# Fitting a nanobody to a Pleionea immunity protein

A tyrosine sits on a helical face of the target, with valine and isoleucine nearby and glutamates and lysines around them. The target is immunity protein 8 of a polymorphic toxin system from Pleionea, possibly just one domain of it, and the binder is a nanobody. Every structure and outcome here is a computed prediction, and nothing has been measured in an assay.

Target sequence: MNDLSLGCADSYPVHDVYTFSDDIERIRVCDHDFEPAIDVHEPAKDGWHGFCLMYHCNLEWCDTEFKIEDLDELIVLLETGAEKAQPSYFDRENCYSLIVFLKEAKSKNRSVSVLKE

Starting nanobody: QVQLQESGGGLVQPGGSLRLSCAASGSISSINITGWYRQAPGKQRELVAAIFPGDFTYYADSVKGRFTISRDNAKNTVYLQMNSLKPEDTAVYYCTALVIDELREYWGQGTQVTVSS

Numbering is sequential along each chain, with no antibody scheme. In the starting model, the binder's CDR2 loop lies over the target's Tyr96, Ile99 and Val100, while CDR3 covers the target's Val76, Glu79 and Thr80. Each step edits the template, meaning the best design so far, and is compared with it.

## Step 1: Phe52 to Thr

If we swap the binder's Phe52 to Thr, does it hold the target any differently? Yes, its predicted hold is far weaker. The CDR2 phenylalanine rests on the target's Tyr96, Ile99 and Val100, whereas the threonine variant finds no reliable pose. A short, polar side chain probably cannot cover this hydrophobic patch. The template keeps Phe52.

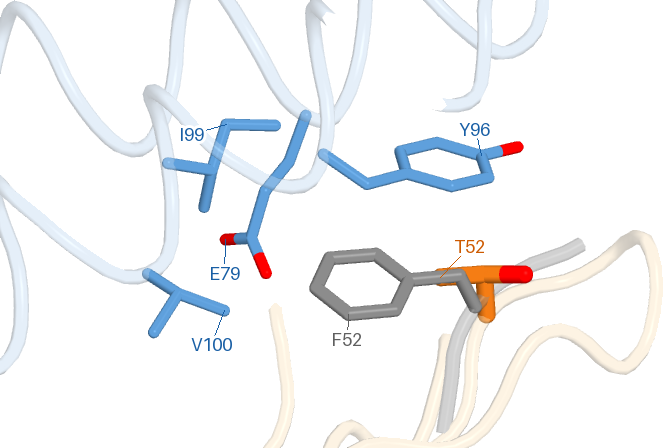
Phe52 to Thr, overlaid on the earlier pose near the target's Tyr96, Ile99 and Val100, with the old side chain gray, the new one orange and target residues blue. Throughout, dashed lines are the polar contacts of just the one model drawn; the text goes by what most predictions agree on, which may be fewer bonds.

## Step 2: Ile100 to Tyr

Consider Ile100 to Tyr in CDR3. Does it raise, lower or preserve binding? It roughly preserves predicted binding. Isoleucine touches the target's Thr80, and tyrosine keeps that contact while reaching Glu83. There seems to be room for a ring but little reward for it, and the template is unchanged.

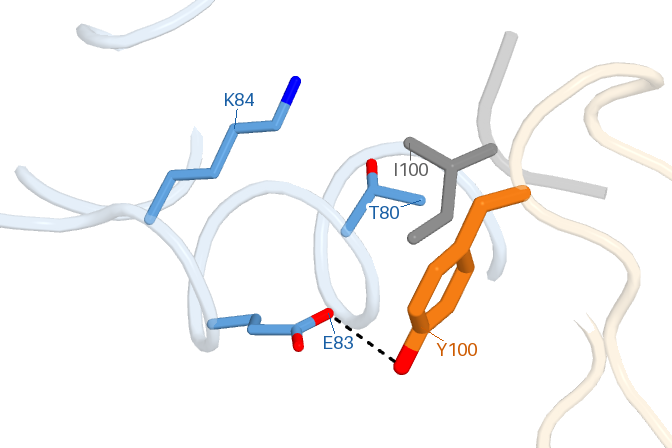
Ile100 to Tyr beside the target's Thr80, Glu83 and Lys84.

## Step 3: Ile33 to Ser and Ile100 to Leu

Does a variant with Ile33 to Ser and Ile100 to Leu bind less well than the template? No, it is predicted to bind better. In CDR1, Ile33 has no steady contact, but serine hydrogen-bonds to the target's Glu79, as the binder's Asn32 now does too. Leu100 meets the target's Thr80 just as isoleucine does, and the binder's Glu105 gains a salt bridge to the target's Lys103.

Offering hydrogen-bond donors to a carboxylate plausibly helps, though neither edit is tested alone. Both enter the template.

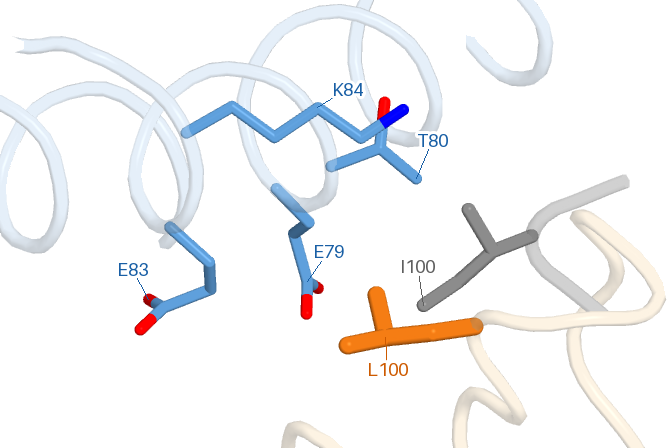
Ile100 to Leu near the target's Glu79, Thr80 and Glu83.

## Step 4: Phe56 to Tyr

Does changing CDR2's Phe56 to Tyr alter the binder's grip? Yes, the modelled grip weakens. Either ring lies against the target's Glu93 and Tyr96, so the local contacts do not explain the drop. Farther away, the binder's Asn32 loses its bond to the target's Glu79, and its Glu105 loses a salt bridge to the target's Lys106. Phe56 stays.

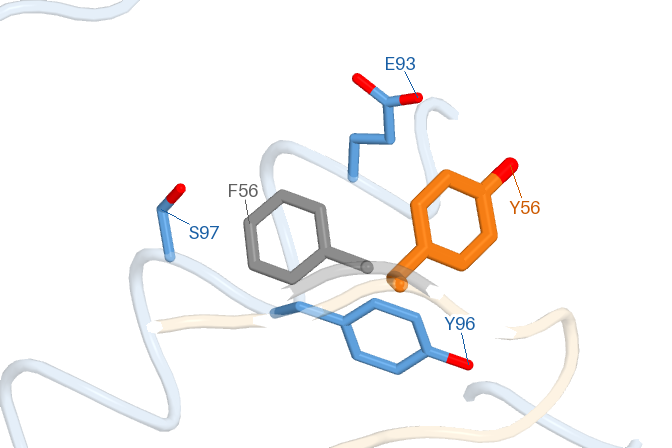
Phe56 to Tyr beside the target's Glu93, Tyr96 and Ser97.

## Step 5: Asn32 to Arg

Take Asn32 to Arg in CDR1. Does binding rise, fall or hold? Predicted binding falls sharply. Asparagine hydrogen-bonds to the target's Glu79 and touches Glu83. Arginine gives up that bond for a salt bridge to Glu83, and the binder's Glu105 loses its pairing with the target's Lys106. The long side chain may fit poorly despite its complementary charge. The edit is dropped.

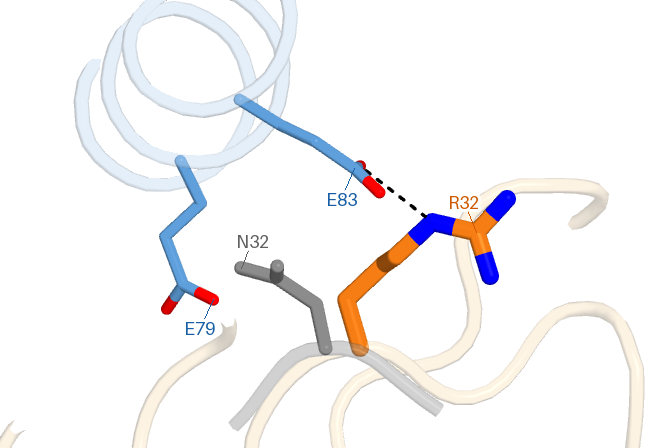
Asn32 to Arg near the target's Glu79 and Glu83.

## Step 6: Phe56 to Asp and Leu103 to Trp

Is binding weaker with Phe56 to Asp and Leu103 to Trp together? Yes, the prediction is weaker. Asp56 hydrogen-bonds to the target's Tyr96 but leaves Glu93. In CDR3, Leu103 lies on the target's Val76 and Thr80, while tryptophan lies on Glu73, Val76 and Leu77.

The whole pose shifts. New hydrogen bonds form elsewhere, but the binder's Phe52 leaves the target's Val100 and its Tyr58 loses a bond to the target's Glu104. Either edit could be responsible, and neither is kept.

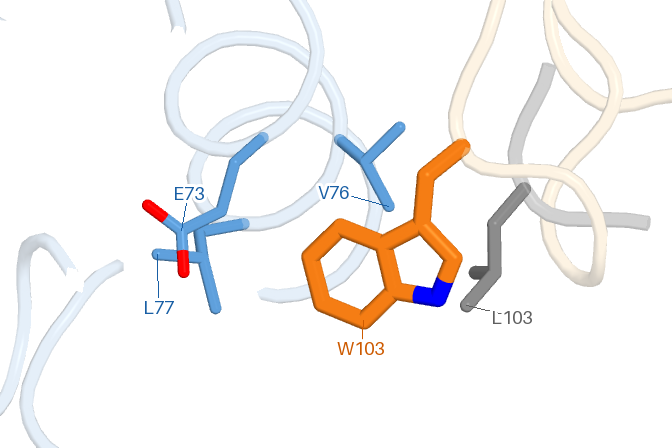
Leu103 to Trp near the target's Glu73, Val76 and Leu77, with the old binder overlaid on the new pose.

## Step 7: Tyr58 to Asn

With Tyr58 to Asn in CDR2, does the binder hold on differently? Yes, it is expected to hold less well. Tyrosine touches the target's Val100 and hydrogen-bonds to Glu104, while asparagine keeps only the Val100 contact. It can donate hydrogen bonds too, but is probably too short to make this one. Tyr58 remains.

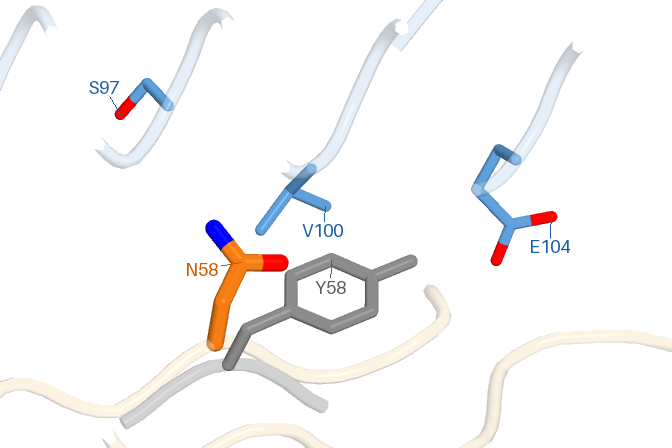
Tyr58 to Asn beside the target's Val100 and Glu104.

## Step 8: Leu103 to Arg

Consider the binder's Leu103 to Arg. Does it raise, lower or preserve binding? It raises predicted binding. Leucine touches the target's Val76 and Thr80, and arginine only Val76, so the contacts leave the gain unexplained. Arginine may suit a partly exposed spot, resting its stem on the valine with its charge in water. Arg103 joins the template.

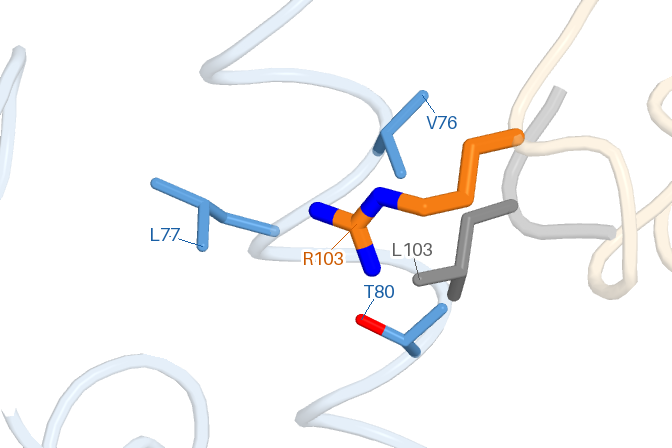
Leu103 to Arg near the target's Val76, Leu77 and Thr80.

## Step 9: Arg103 to Ile

Does the binder do less well with Arg103 to Ile? Yes, it is predicted to bind less well. Both side chains touch the target's Val76, and the contacts again offer no explanation. With leucine and isoleucine both trailing arginine, a purely hydrophobic side chain seems less suited here. Arg103 stays.

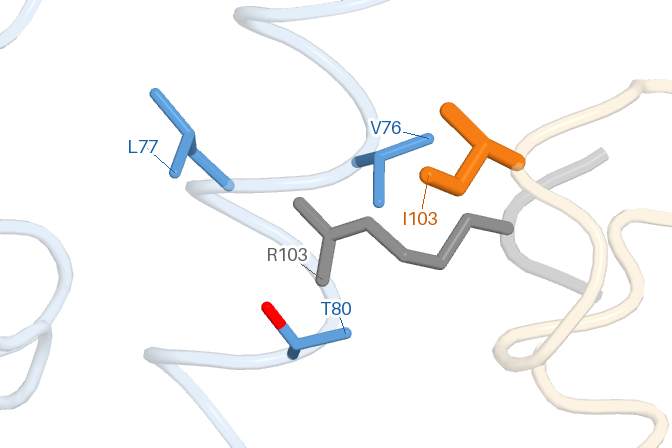
Arg103 to Ile near the target's Val76, Leu77 and Thr80.

## Step 10: Pro53 to Leu

If we swap CDR2's Pro53 to Leu, does the hold change? Yes, the computed hold is much weaker. Both residues touch the target's Glu83, but the binder's Phe52 now meets the target's Glu79, and its Asn32 loses the bond to that glutamate. Proline restricts the backbone and may keep the loop in a useful shape. The template retains it.

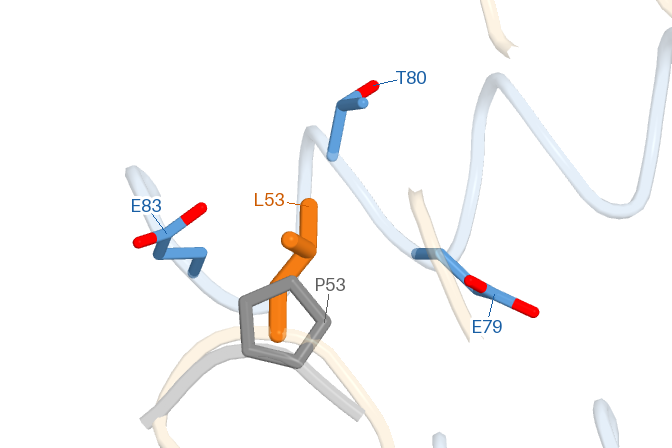
Pro53 to Leu near the target's Glu79, Thr80 and Glu83, with the old binder overlaid on the new pose.

## Step 11: Phe52 to Gln

What does the binder's Phe52 to Gln do to binding? It greatly lowers predicted binding. The ring's fit against the target's Tyr96, Ile99 and Val100 gives way to no dependable pose. Glutamine is longer than threonine, but its polar amide is probably no substitute for a nonpolar ring. The edit is set aside.

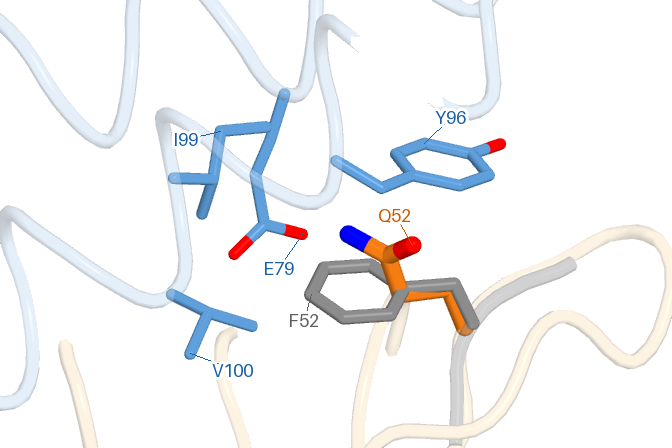
Phe52 to Gln, overlaid on the earlier pose near the target's Tyr96, Ile99 and Val100.

## Step 12: Leu98 to Lys

Does Leu98 to Lys in CDR3 bind less well than the template? Yes, modelled binding is weaker. Leucine sits against the target's Val76 and Glu79. Lysine might seem a natural partner for that glutamate, but the binder takes a different pose, where Lys98 forms a salt bridge with the target's Asp91, hydrogen-bonds to Asn94 and touches Glu93. The original spot may disfavor a charge. Leu98 stays.

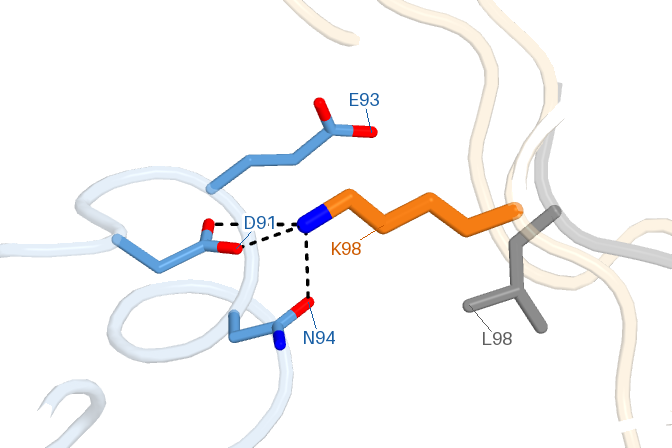
Leu98 to Lys near the target's Asp91, Glu93 and Asn94, with the old binder overlaid on the new pose.

## Step 13: Ser33 to Arg and Tyr58 to Asp

If we make both Ser33 to Arg and Tyr58 to Asp, does the binder hold on differently? Yes, it is predicted to hold far less well. In the template, Ser33 bonds to the target's Glu79, and Tyr58 meets the target's Val100 and Glu104. The variant has no trustworthy pose. Arginine may crowd its spot and aspartate may repel Glu104, but the effects cannot be separated. Neither edit goes forward.

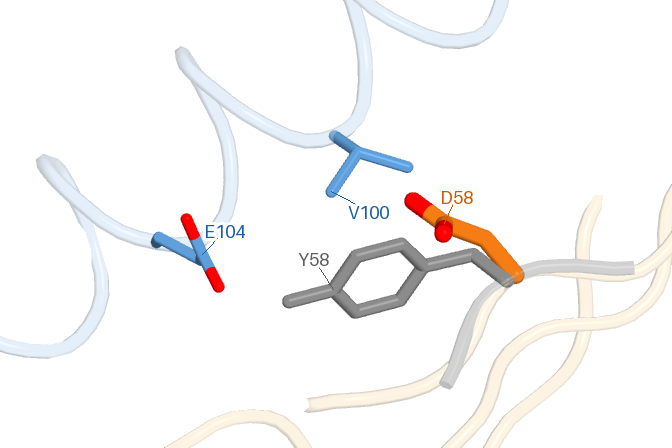
Tyr58 to Asp, overlaid on the earlier pose near the target's Val100 and Glu104.

## Step 14: Phe52 to Tyr

Consider the binder's Phe52 to Tyr. Does it raise, lower or preserve binding? It lowers predicted binding by a wide margin. The ring still touches the target's Tyr96 and Ile99, but leaves Val100, meets Glu79 and hydrogen-bonds to Glu79 and Lys103. Meanwhile the binder's Asn32 loses its bond to that glutamate. Even an added hydroxyl appears to upset the fit, so Phe52 stays.

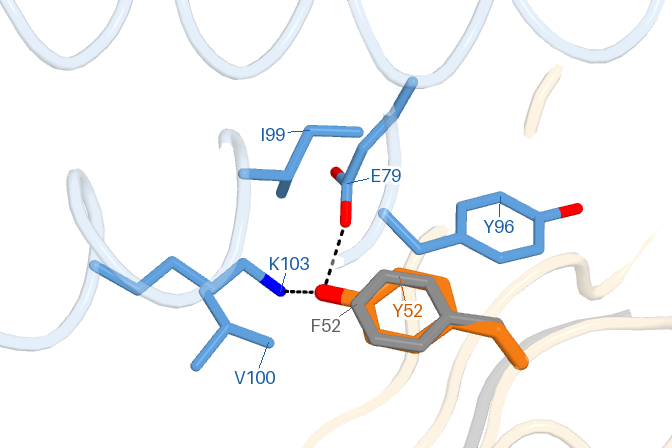
Phe52 to Tyr among the target's Glu79, Tyr96, Ile99, Val100 and Lys103.

## Step 15: Phe52 to Thr

On the current template, does Phe52 to Thr weaken binding? Yes, predicted binding is again far weaker. Without the ring on the target's Tyr96, Ile99 and Val100, no convincing pose emerges. The edits adopted since step 1 apparently cannot make up for its loss, and the template is unchanged.

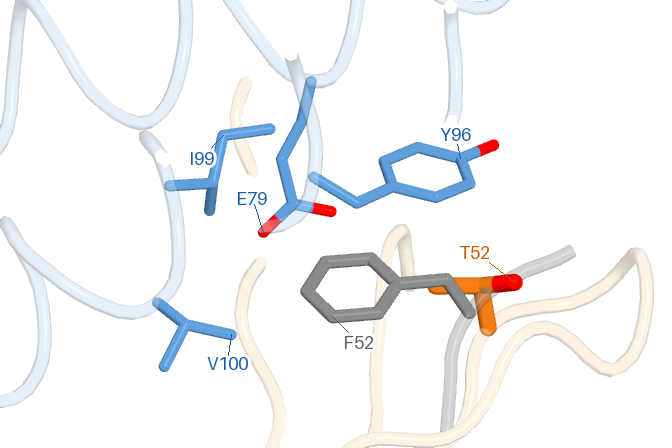
Phe52 to Thr, overlaid on the earlier pose near the target's Glu79, Tyr96, Ile99 and Val100.

## Step 16: Leu98 to Phe

If we swap the binder's Leu98 to Phe, does its hold change? Yes, it is predicted to hold on better. Phenylalanine keeps leucine's contacts with the target's Val76 and Glu79 and adds Thr80, probably because a broad, uncharged ring covers this helix more fully.

Elsewhere, the binder's Ser33 gains a hydrogen bond to the target's Lys103, and the backbone of its Arg45 gains one to the target's Ser107. The binder's Pro53 trades the target's Glu83 for Tyr96. Phe98 enters the template.

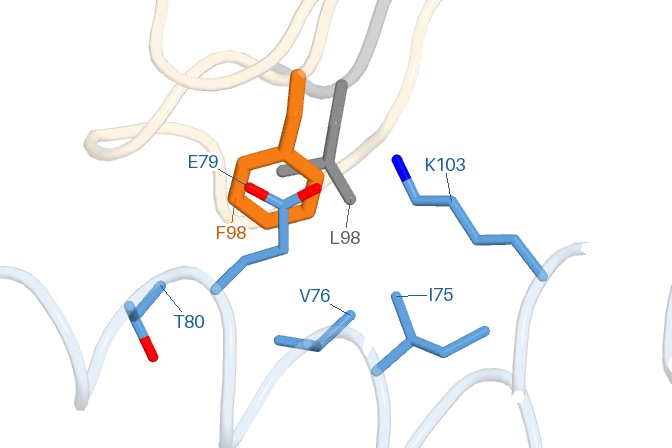
Leu98 to Phe beside the target's Val76, Glu79, Thr80 and Lys103.

## Step 17: Ile28 to Thr and Asn32 to Ser

Take Ile28 to Thr with Asn32 to Ser, both in CDR1. Does binding rise, fall or hold? Predicted binding stays about level. Position 28 makes no steady contact either way. Asn32 bonds to the side chain and backbone of the target's Glu79 and touches Glu83, while serine only grazes Glu79. The binder's Ser33 also loses the target's Lys103, and its Pro53 returns to the target's Glu83.

These hydrogen bonds may matter less than they appear to, unless Thr28 somehow compensates. The template stands.

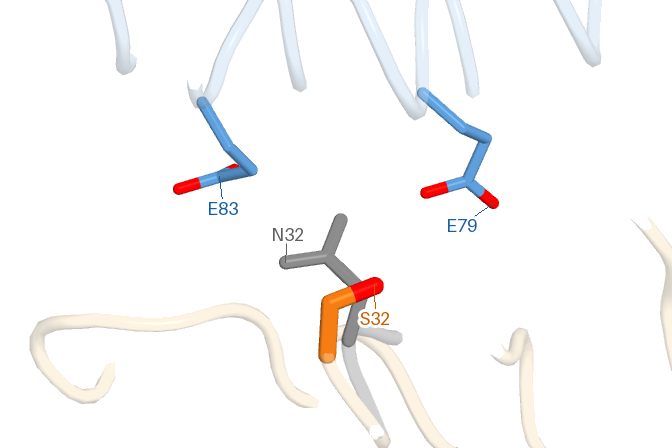
Asn32 to Ser near the target's Glu79 and Glu83.

## Step 18: Phe98 to Asp

Does the binder fare worse with Phe98 to Asp? Yes, it is predicted to bind far less well. Aspartate gives up the ring's contacts with the target's Val76 and Thr80. It forms a salt bridge with the target's Lys103, but sits close to the like-charged Glu79. The binder's Asn32 and Ser33 lose bonds to the target's Glu79 and Lys103, respectively. Repulsion and lost packing probably outweigh the new pairing, and Phe98 stays.

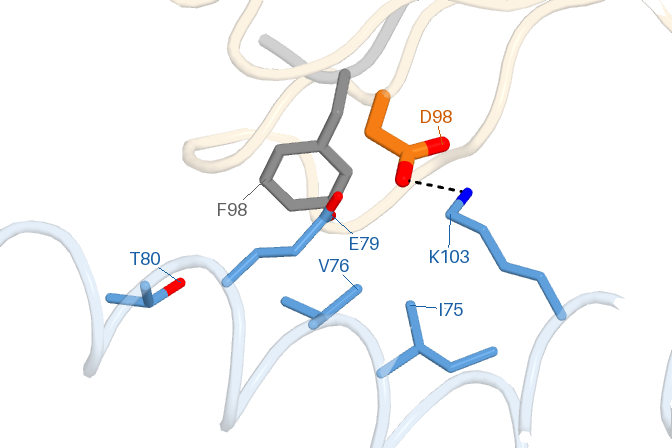
Phe98 to Asp beside the target's Val76, Glu79, Thr80 and Lys103.

## The resulting design

The best design comes from step 16 and carries Ile33 to Ser, Leu98 to Phe, Ile100 to Leu and Leu103 to Arg. It is predicted to bind far better than the start, with a confidently modelled interface.

Final nanobody: QVQLQESGGGLVQPGGSLRLSCAASGSISSINSTGWYRQAPGKQRELVAAIFPGDFTYYADSVKGRFTISRDNAKNTVYLQMNSLKPEDTAVYYCTAFVLDERREYWGQGTQVTVSS

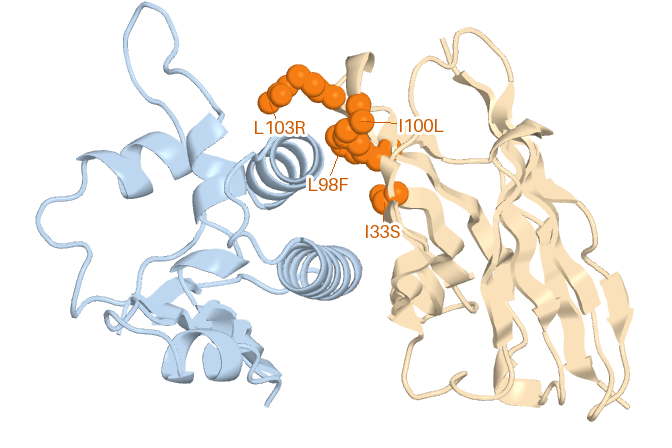
The whole final complex, with the target pale blue, the binder pale orange and side chains that differ from the start as orange spheres.

## What this target wants from a binder

The predictions favor nonpolar rings on two patches: the binder's Phe52 on the target's Tyr96, Ile99 and Val100, and its Phe98 on the target's Val76, Glu79 and Thr80. In CDR2 they also favor proline at 53, phenylalanine at 56, and a tyrosine at 58 that reaches the target's Glu104.

Near the target's Glu79, small polar residues at binder positions 32 and 33 appear suitable. Binder position 100 seems tolerant of different bulky, uncharged side chains. Position 103 does best with arginine, which in the final model also hydrogen-bonds to the target's Thr80. Framework residues complete the interface around the target's Glu104, Ser107 and Lys108, though no step edits them.

The predictions argue against polar groups at binder position 52, either charge at 98, arginine at 32, leucine at 53, and an added hydroxyl at 56. A new salt bridge is not enough to recommend an edit, especially when it costs packing or moves the pose.